Researcher: The target is a NUDIX hydrolase from the Terrabacteria group: MFEGRVVSLRVDEVILTPGGRRARREVVEHPGAVGVVPVTAEGEVVLVRQYRYSVGEPLLEIPAGTIEPGEDPDDTVSRELAEETGYVAGETRRLASLYSSPGFCNEVIHIYLALVDPRPAELPAPDADEHLEVVMMPLDDAVALARSGGFKDAKSTVGILLAAPLLG

The starting binder is a nanobody: QVQLVESGGGLVQPGGSLRLSCAASRSISGSLYAGWYRQAPGKERESVASHSLFGRTTYADSVKGRFTISRDNAKNTVYLQMNSLKPEDTAVYYCTTREARTGKQSWGQGTQVTVSS

Predicted starting complex, target first:
Amino acid sequence: MFEGRVVSLRVDEVILTPGGRRARREVVEHPGAVGVVPVTAEGEVVLVRQYRYSVGEPLLEIPAGTIEPGEDPDDTVSRELAEETGYVAGETRRLASLYSSPGFCNEVIHIYLALVDPRPAELPAPDADEHLEVVMMPLDDAVALARSGGFKDAKSTVGILLAAPLLG
Amino acid sequence: QVQLVESGGGLVQPGGSLRLSCAASRSISGSLYAGWYRQAPGKERESVASHSLFGRTTYADSVKGRFTISRDNAKNTVYLQMNSLKPEDTAVYYCTTREARTGKQSWGQGTQVTVSS
């Protein structure tokens, strides 16, 4: 068993059926996360571009973050959206709760649609994540990108495709 | 483009009630919001009530507790129930919607509400 700051690795020995063979199962434990599809009054989606060390490249994604201990996912949505983009979450709706990679990880990602209010006049500096960039695009362009495989992560693709029918 | 047609305005005594209707030319179920504004003579147009995509209602402080916005998606219609009317509510009332996908806002031509003895 290995315990990191965000994830833990558990190795279990299990008995397979039929046959009773022993096997090892490696499980990455994760406390859970939210992803947010933020839509402005002007019909734009608020995205972030950030370097993803585990895949070695910058990705364009919906805002997302890990749920802190004792935190409701609804509160995580508002916190992460403000921290990463400076936008204030107005009304939100949960679109889905999905396992991100159930073959080896028990992370659940709660995906939300958020109608956002105008940005505050004074925003926190995003210097803690120097590769984080806010990117705005029209909703229809984000949908086209999701449909064409242009998002490289599942939560962005799923979130945008689930949000679009609710928006007309 | 969504076309909006208001009806239900008229003359009413203080304390009375009116129900405004706004018929939309096509579905409004995907609108970012649908709502009512009003404009009194010599004043700027102001928000009265709105109904968001997710069903949240918002009201101007001056009408809270007296006005109720609702919508009937099957009829593509937005309503404003106005109770306990005051002379200060006298204005032209406009229906509006905002498309979520484009941000485009559409307006009706307005209906007159007059509250007078």

Where does it sit?

Modeller: All structures and outcomes here are predicted by computation, not measured in a laboratory. Numbering runs sequentially along each chain, without an antibody scheme. The binder's CDR2 lies against target strand residues Glu91 to Arg93, Leu113 and Leu115. CDR1 meets target Ala41 and Leu115, while CDR3 reaches Ala41, the helix carrying Leu139 and Asp140, and the chain's end at Gly168.

Researcher: What happens with binder Gly30 to Phe and Arg56 to Asp?

Modeller: The mutant scores far below its parent, the best design so far, and has no reliable pose. Gly30 only grazed the target's tail, while Arg56 lay against target Glu91 with a backbone hydrogen bond. Asp may repel that glutamate, though either substitution could be responsible.

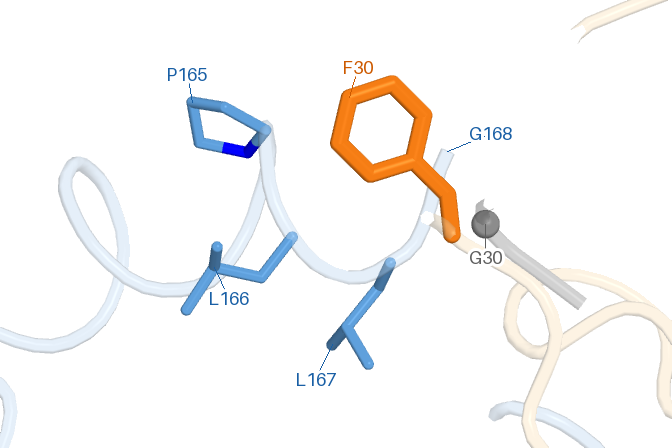
Binder Gly30 to Phe beside target Pro165 to Gly168, with the old residue gray, the new orange and the target blue. Only one of the repeated predictions is pictured each time, with dashes for its possible hydrogen bonds; the text goes by what most predictions agree on, which may be fewer bonds.

Researcher: And Gly55 to Arg with Gly103 to Gln?

Modeller: This scores far below the parent. Gly55 in CDR2 brushed target Glu91, and Gly103 in CDR3 skirted the target's Ala41 loop. The mutant's placement is uncertain, but these sites may lack room for side chains.

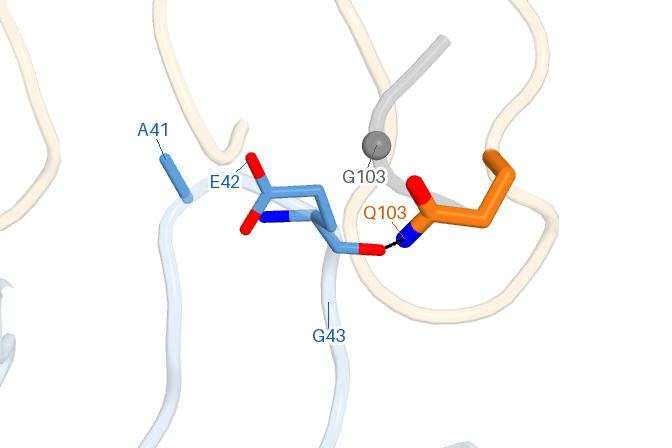
Binder Gly103 to Gln near target Ala41, Glu42 and Gly43.

Researcher: What about Arg101 to Lys and Gly103 to Ser?

Modeller: The pair lands far below the parent, without a dependable pose. Arg101 in CDR3 formed a salt bridge with target Asp140 and hydrogen bonds to the backbone of Ala164 and Gly168. Lys keeps the charge but probably cannot span that network, and Ser103 may also contribute.

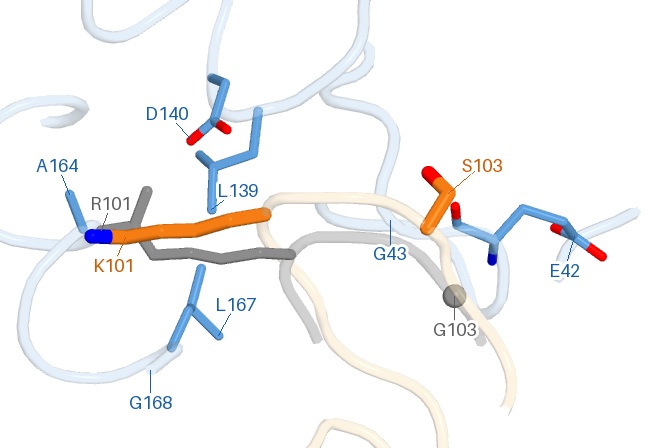
Binder Arg101 to Lys and Gly103 to Ser, with target Glu42, Asp140, Ala164 and Gly168.

Researcher: Leu53 to Val and Phe54 to Leu, in CDR2?

Modeller: That scores above the parent, and both substitutions carry forward. Val53 keeps the contact with target Leu115 and adds Leu167. Leu54 still rests against target Glu91, Thr92, Arg93 and Leu115, dropping Leu113 in this model but gaining a backbone hydrogen bond to Arg93. Smaller hydrophobic residues may let the loop settle closer, though neither can be credited alone.

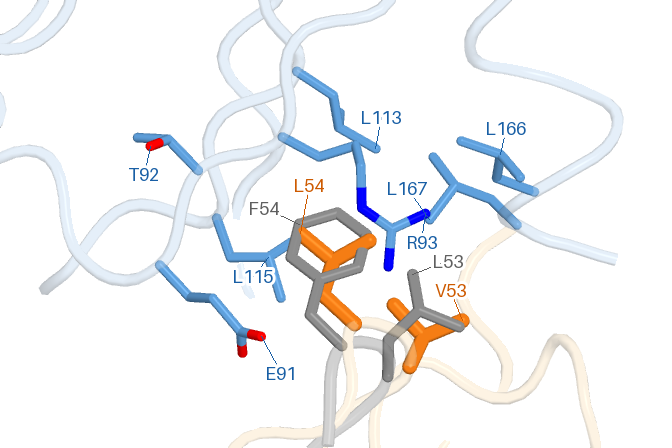
Binder Leu53 to Val and Phe54 to Leu, with target Glu91 to Arg93, Leu115 and Leu167.

Researcher: How do Leu54 to Tyr and Arg101 to Ser fare?

Modeller: Far below the new parent, with no clear placement. Ser is presumably too short to replace Arg101's links to target Asp140 and the tail, and Tyr may crowd the strand where Leu54 bonded to target Arg93.

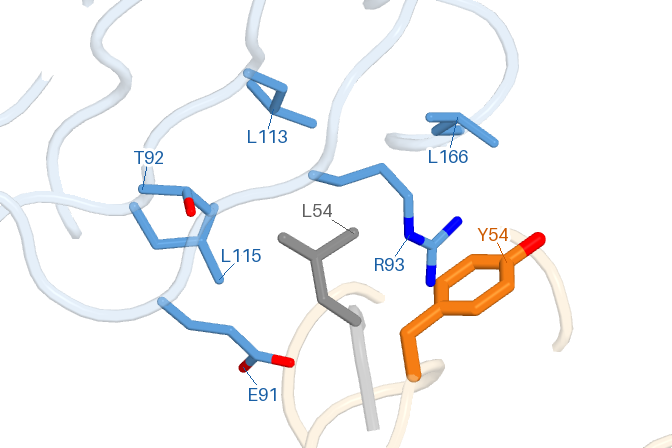
Binder Leu54 to Tyr, laid onto the parent's pose, near target Glu91 to Arg93, Leu113 and Leu115.

Researcher: Val53 to Pro with Gly55 to Leu?

Modeller: It scores far below the parent. Val53 touched target Leu115 and Leu167, and Gly55 lay near Glu91. The new contacts are unclear, but adding proline while removing glycine could distort CDR2.

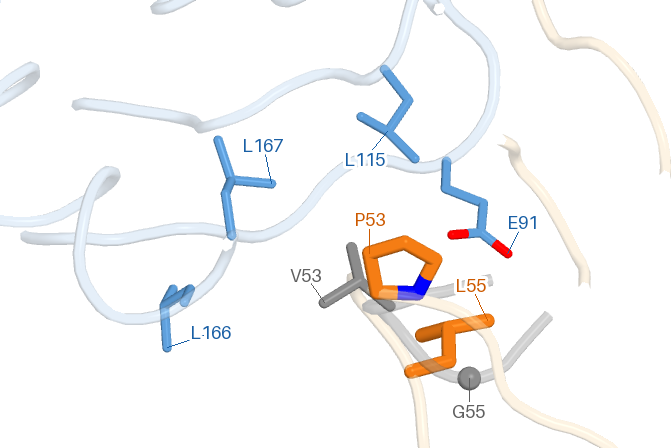
Binder Val53 to Pro and Gly55 to Leu, with target Glu91, Leu115 and Leu167.

Researcher: Suppose Gly30 to Phe comes with Gly103 to His?

Modeller: The mutant falls far below the parent and cannot be placed reliably. The glycines lightly touched the target's tail and Ala41 loop respectively, where rigid rings may be hard to accommodate.

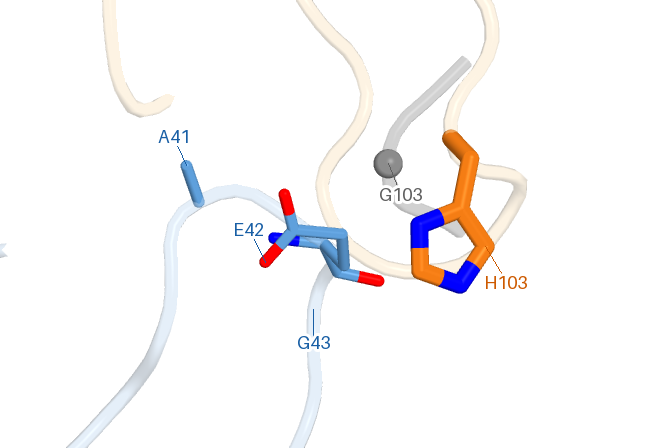
Binder Gly103 to His, laid onto the parent's pose, beside target Ala41 to Gly43.

Researcher: And Leu54 to Phe with Arg98 to Leu?

Modeller: This too scores far below the parent, its pose uncertain. It replaces Leu54 on the target's Arg93 strand and Arg98, in CDR3, against target Ala41. Phe54 was tolerated at the start, which casts suspicion on Leu98, although Phe then had a different neighbour at 53.

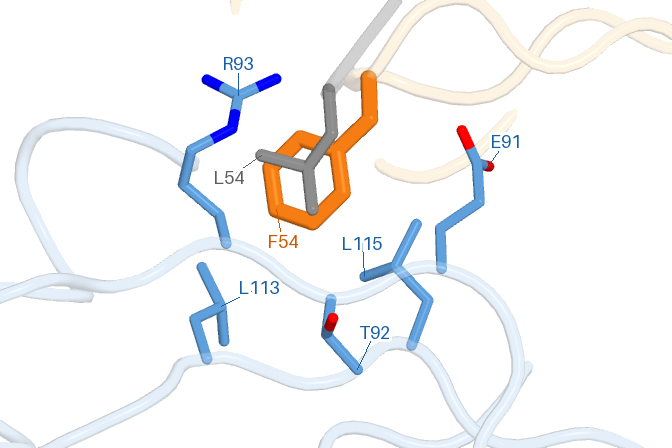
Binder Leu54 to Phe, with target Glu91 to Arg93, Leu113 and Leu115.

Researcher: What about Gly30 to Lys and Glu99 to Met?

Modeller: Together they score above the parent, and both are kept. Where Gly30 hardly reached, Lys30 in CDR1 lies along target Pro165 to Leu167, hydrogen bonds to Pro165's backbone and makes a main-chain bond with Gly168. Glu99 in CDR3 had no steady contact, whereas Met99 touches target Gly168.

Elsewhere, binder Leu32 gains contact with target Val39, and binder Ala100 bonds backbone to backbone with Gly168. Binder Arg101 gains packing against Ala164 but loses a hydrogen bond to Gly168's backbone. The pair seems to enclose the tail better, and its more positive charge may suit the terminal carboxylate.

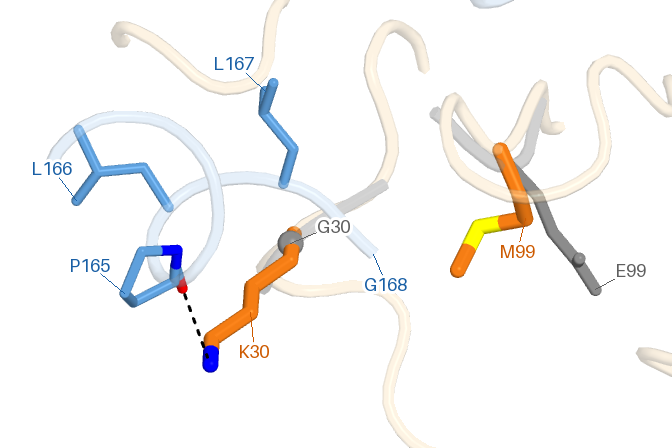
Binder Gly30 to Lys and Glu99 to Met, with target Pro165 to Gly168.

Researcher: Ser52 to Phe and Arg101 to Asn?

Modeller: That mutant scores far below the updated parent, with no trustworthy pose. Phe lacks the hydroxyl of Ser52, which hydrogen bonded to target Glu91, and neutral Asn cannot form the salt bridge with target Asp140. Either loss could matter.

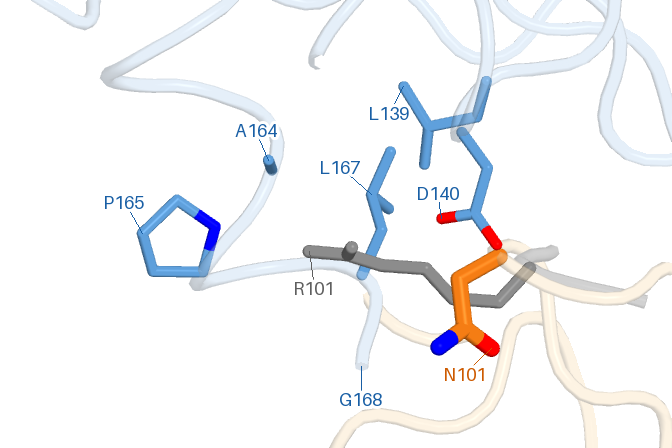
Binder Arg101 to Asn, with target Leu139, Asp140, Ala164 and Gly168.

Researcher: How about Tyr33 to Phe with Arg56 to His?

Modeller: It scores below the parent. Tyr33 in CDR1 grazed target Ala41 and Leu115, while Phe makes no lasting contact. His56 still touches and hydrogen bonds to target Glu91. However, binder Leu32 loses target Val39, and binder Leu54 loses a contact this parent makes with Leu113, suggesting a shift in how the loops sit.

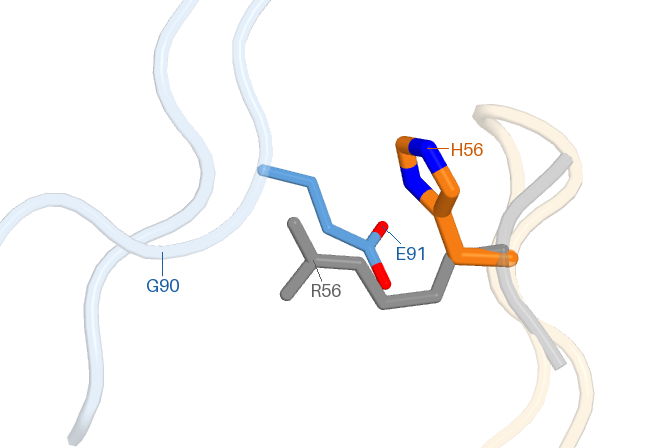
Binder Arg56 to His beside target Gly90 and Glu91.

Researcher: Val53 to Ile and Gly55 to Ser?

Modeller: The result is far below the parent, and the pose is unresolved. The old contacts do not explain so large a drop. Since both Leu and Val at 53 fit against target Leu115, the likelier cause is losing Gly55's backbone freedom.

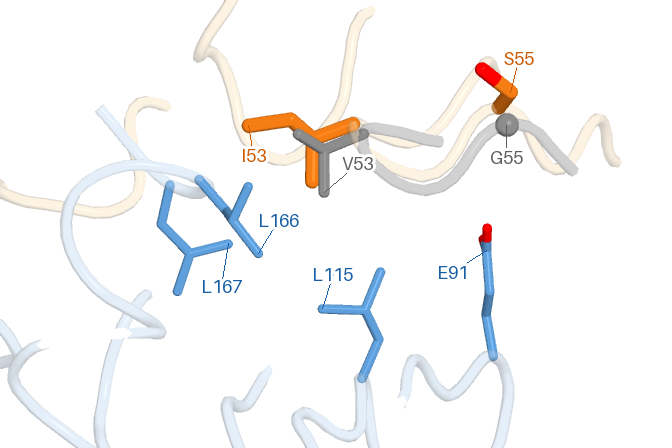
Binder Val53 to Ile and Gly55 to Ser, with target Glu91, Leu115 and Leu167.

Researcher: And Tyr33 to Arg with Val53 to Gly?

Modeller: They score far below the parent, with no settled placement. Gly removes the side chain that met target Leu115 and Leu167, and Arg may bring charge to the nonpolar surface Tyr33 bordered.

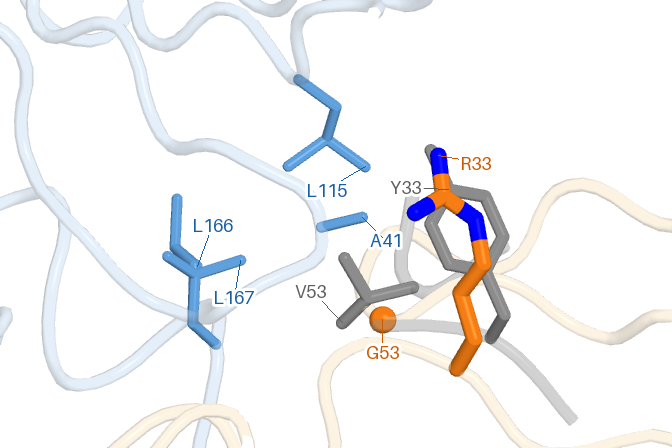
Binder Val53 to Gly and Tyr33 to Arg, with target Ala41, Leu115 and Leu167.

Researcher: What do Ser52 to Arg and Arg56 to Pro do?

Modeller: They put the mutant far below the parent. Both original residues hydrogen bonded to target Glu91. No reliable pose emerges, but Arg may be too large at 52, and proline has no backbone NH to donate.

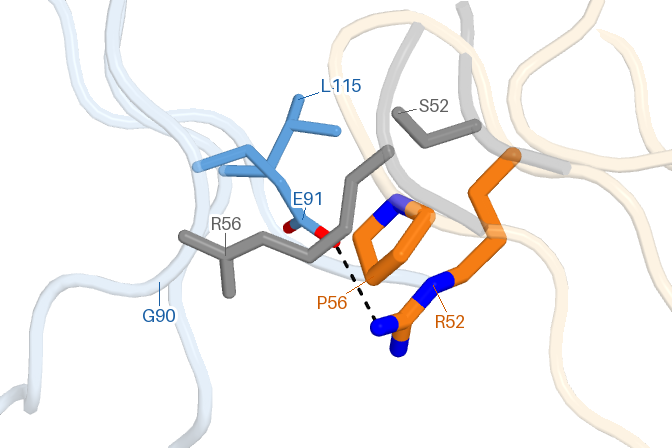
Binder Ser52 to Arg and Arg56 to Pro, with target Gly90, Glu91 and Leu115.

Researcher: Val53 to Asp with Met99 to His?

Modeller: This scores far below the parent, leaving the pose in doubt. Asp would put a charge against target Leu115 and Leu167, probably a costly burial, while His may disturb Met99's contact with target Gly168.

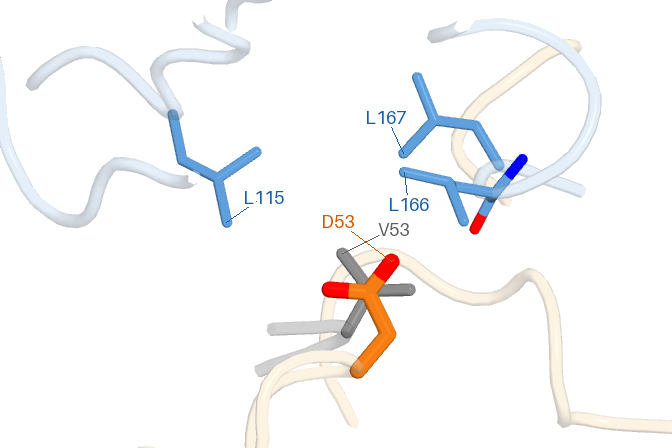
Binder Val53 to Asp, laid onto the parent's pose, near target Leu115, Leu166 and Leu167.

Researcher: Which design is best overall?

Modeller: The one combining Gly30 to Lys, Leu53 to Val, Phe54 to Leu and Glu99 to Met. It scores far above the start, with moderate confidence in its predicted interface.

Its sequence is: QVQLVESGGGLVQPGGSLRLSCAASRSISKSLYAGWYRQAPGKERESVASHSVLGRTTYADSVKGRFTISRDNAKNTVYLQMNSLKPEDTAVYYCTTRMARTGKQSWGQGTQVTVSS

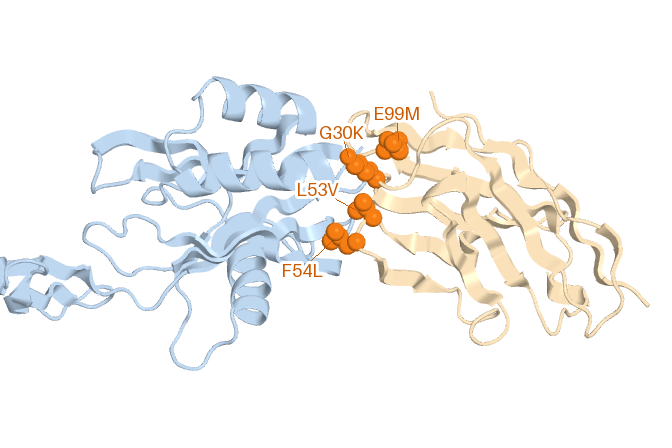
The final complex, with the target pale blue, the binder pale orange and side chains that differ from the start as orange spheres.

Researcher: So what does this target want from a binder?

Modeller: The predictions favor compact hydrophobic residues at binder 53 and 54: Val against target Leu115 and Leu167, and Leu along the Arg93 strand. They favor hydrogen bonds from binder Ser52 and Arg56 to target Glu91, with binder Leu32 and Arg98 against Ala41. Around the target's tail, they favor long, flexible Lys30 and Met99, backbone bonding from Ala100, and Arg101 bridging to target Asp140.

They argue against replacing Arg101, enlarging Gly55 or Gly103, placing Phe at 30, or putting Asp, Gly or Pro at 53. Every substitution comes paired with another, so these preferences at single positions remain inferences.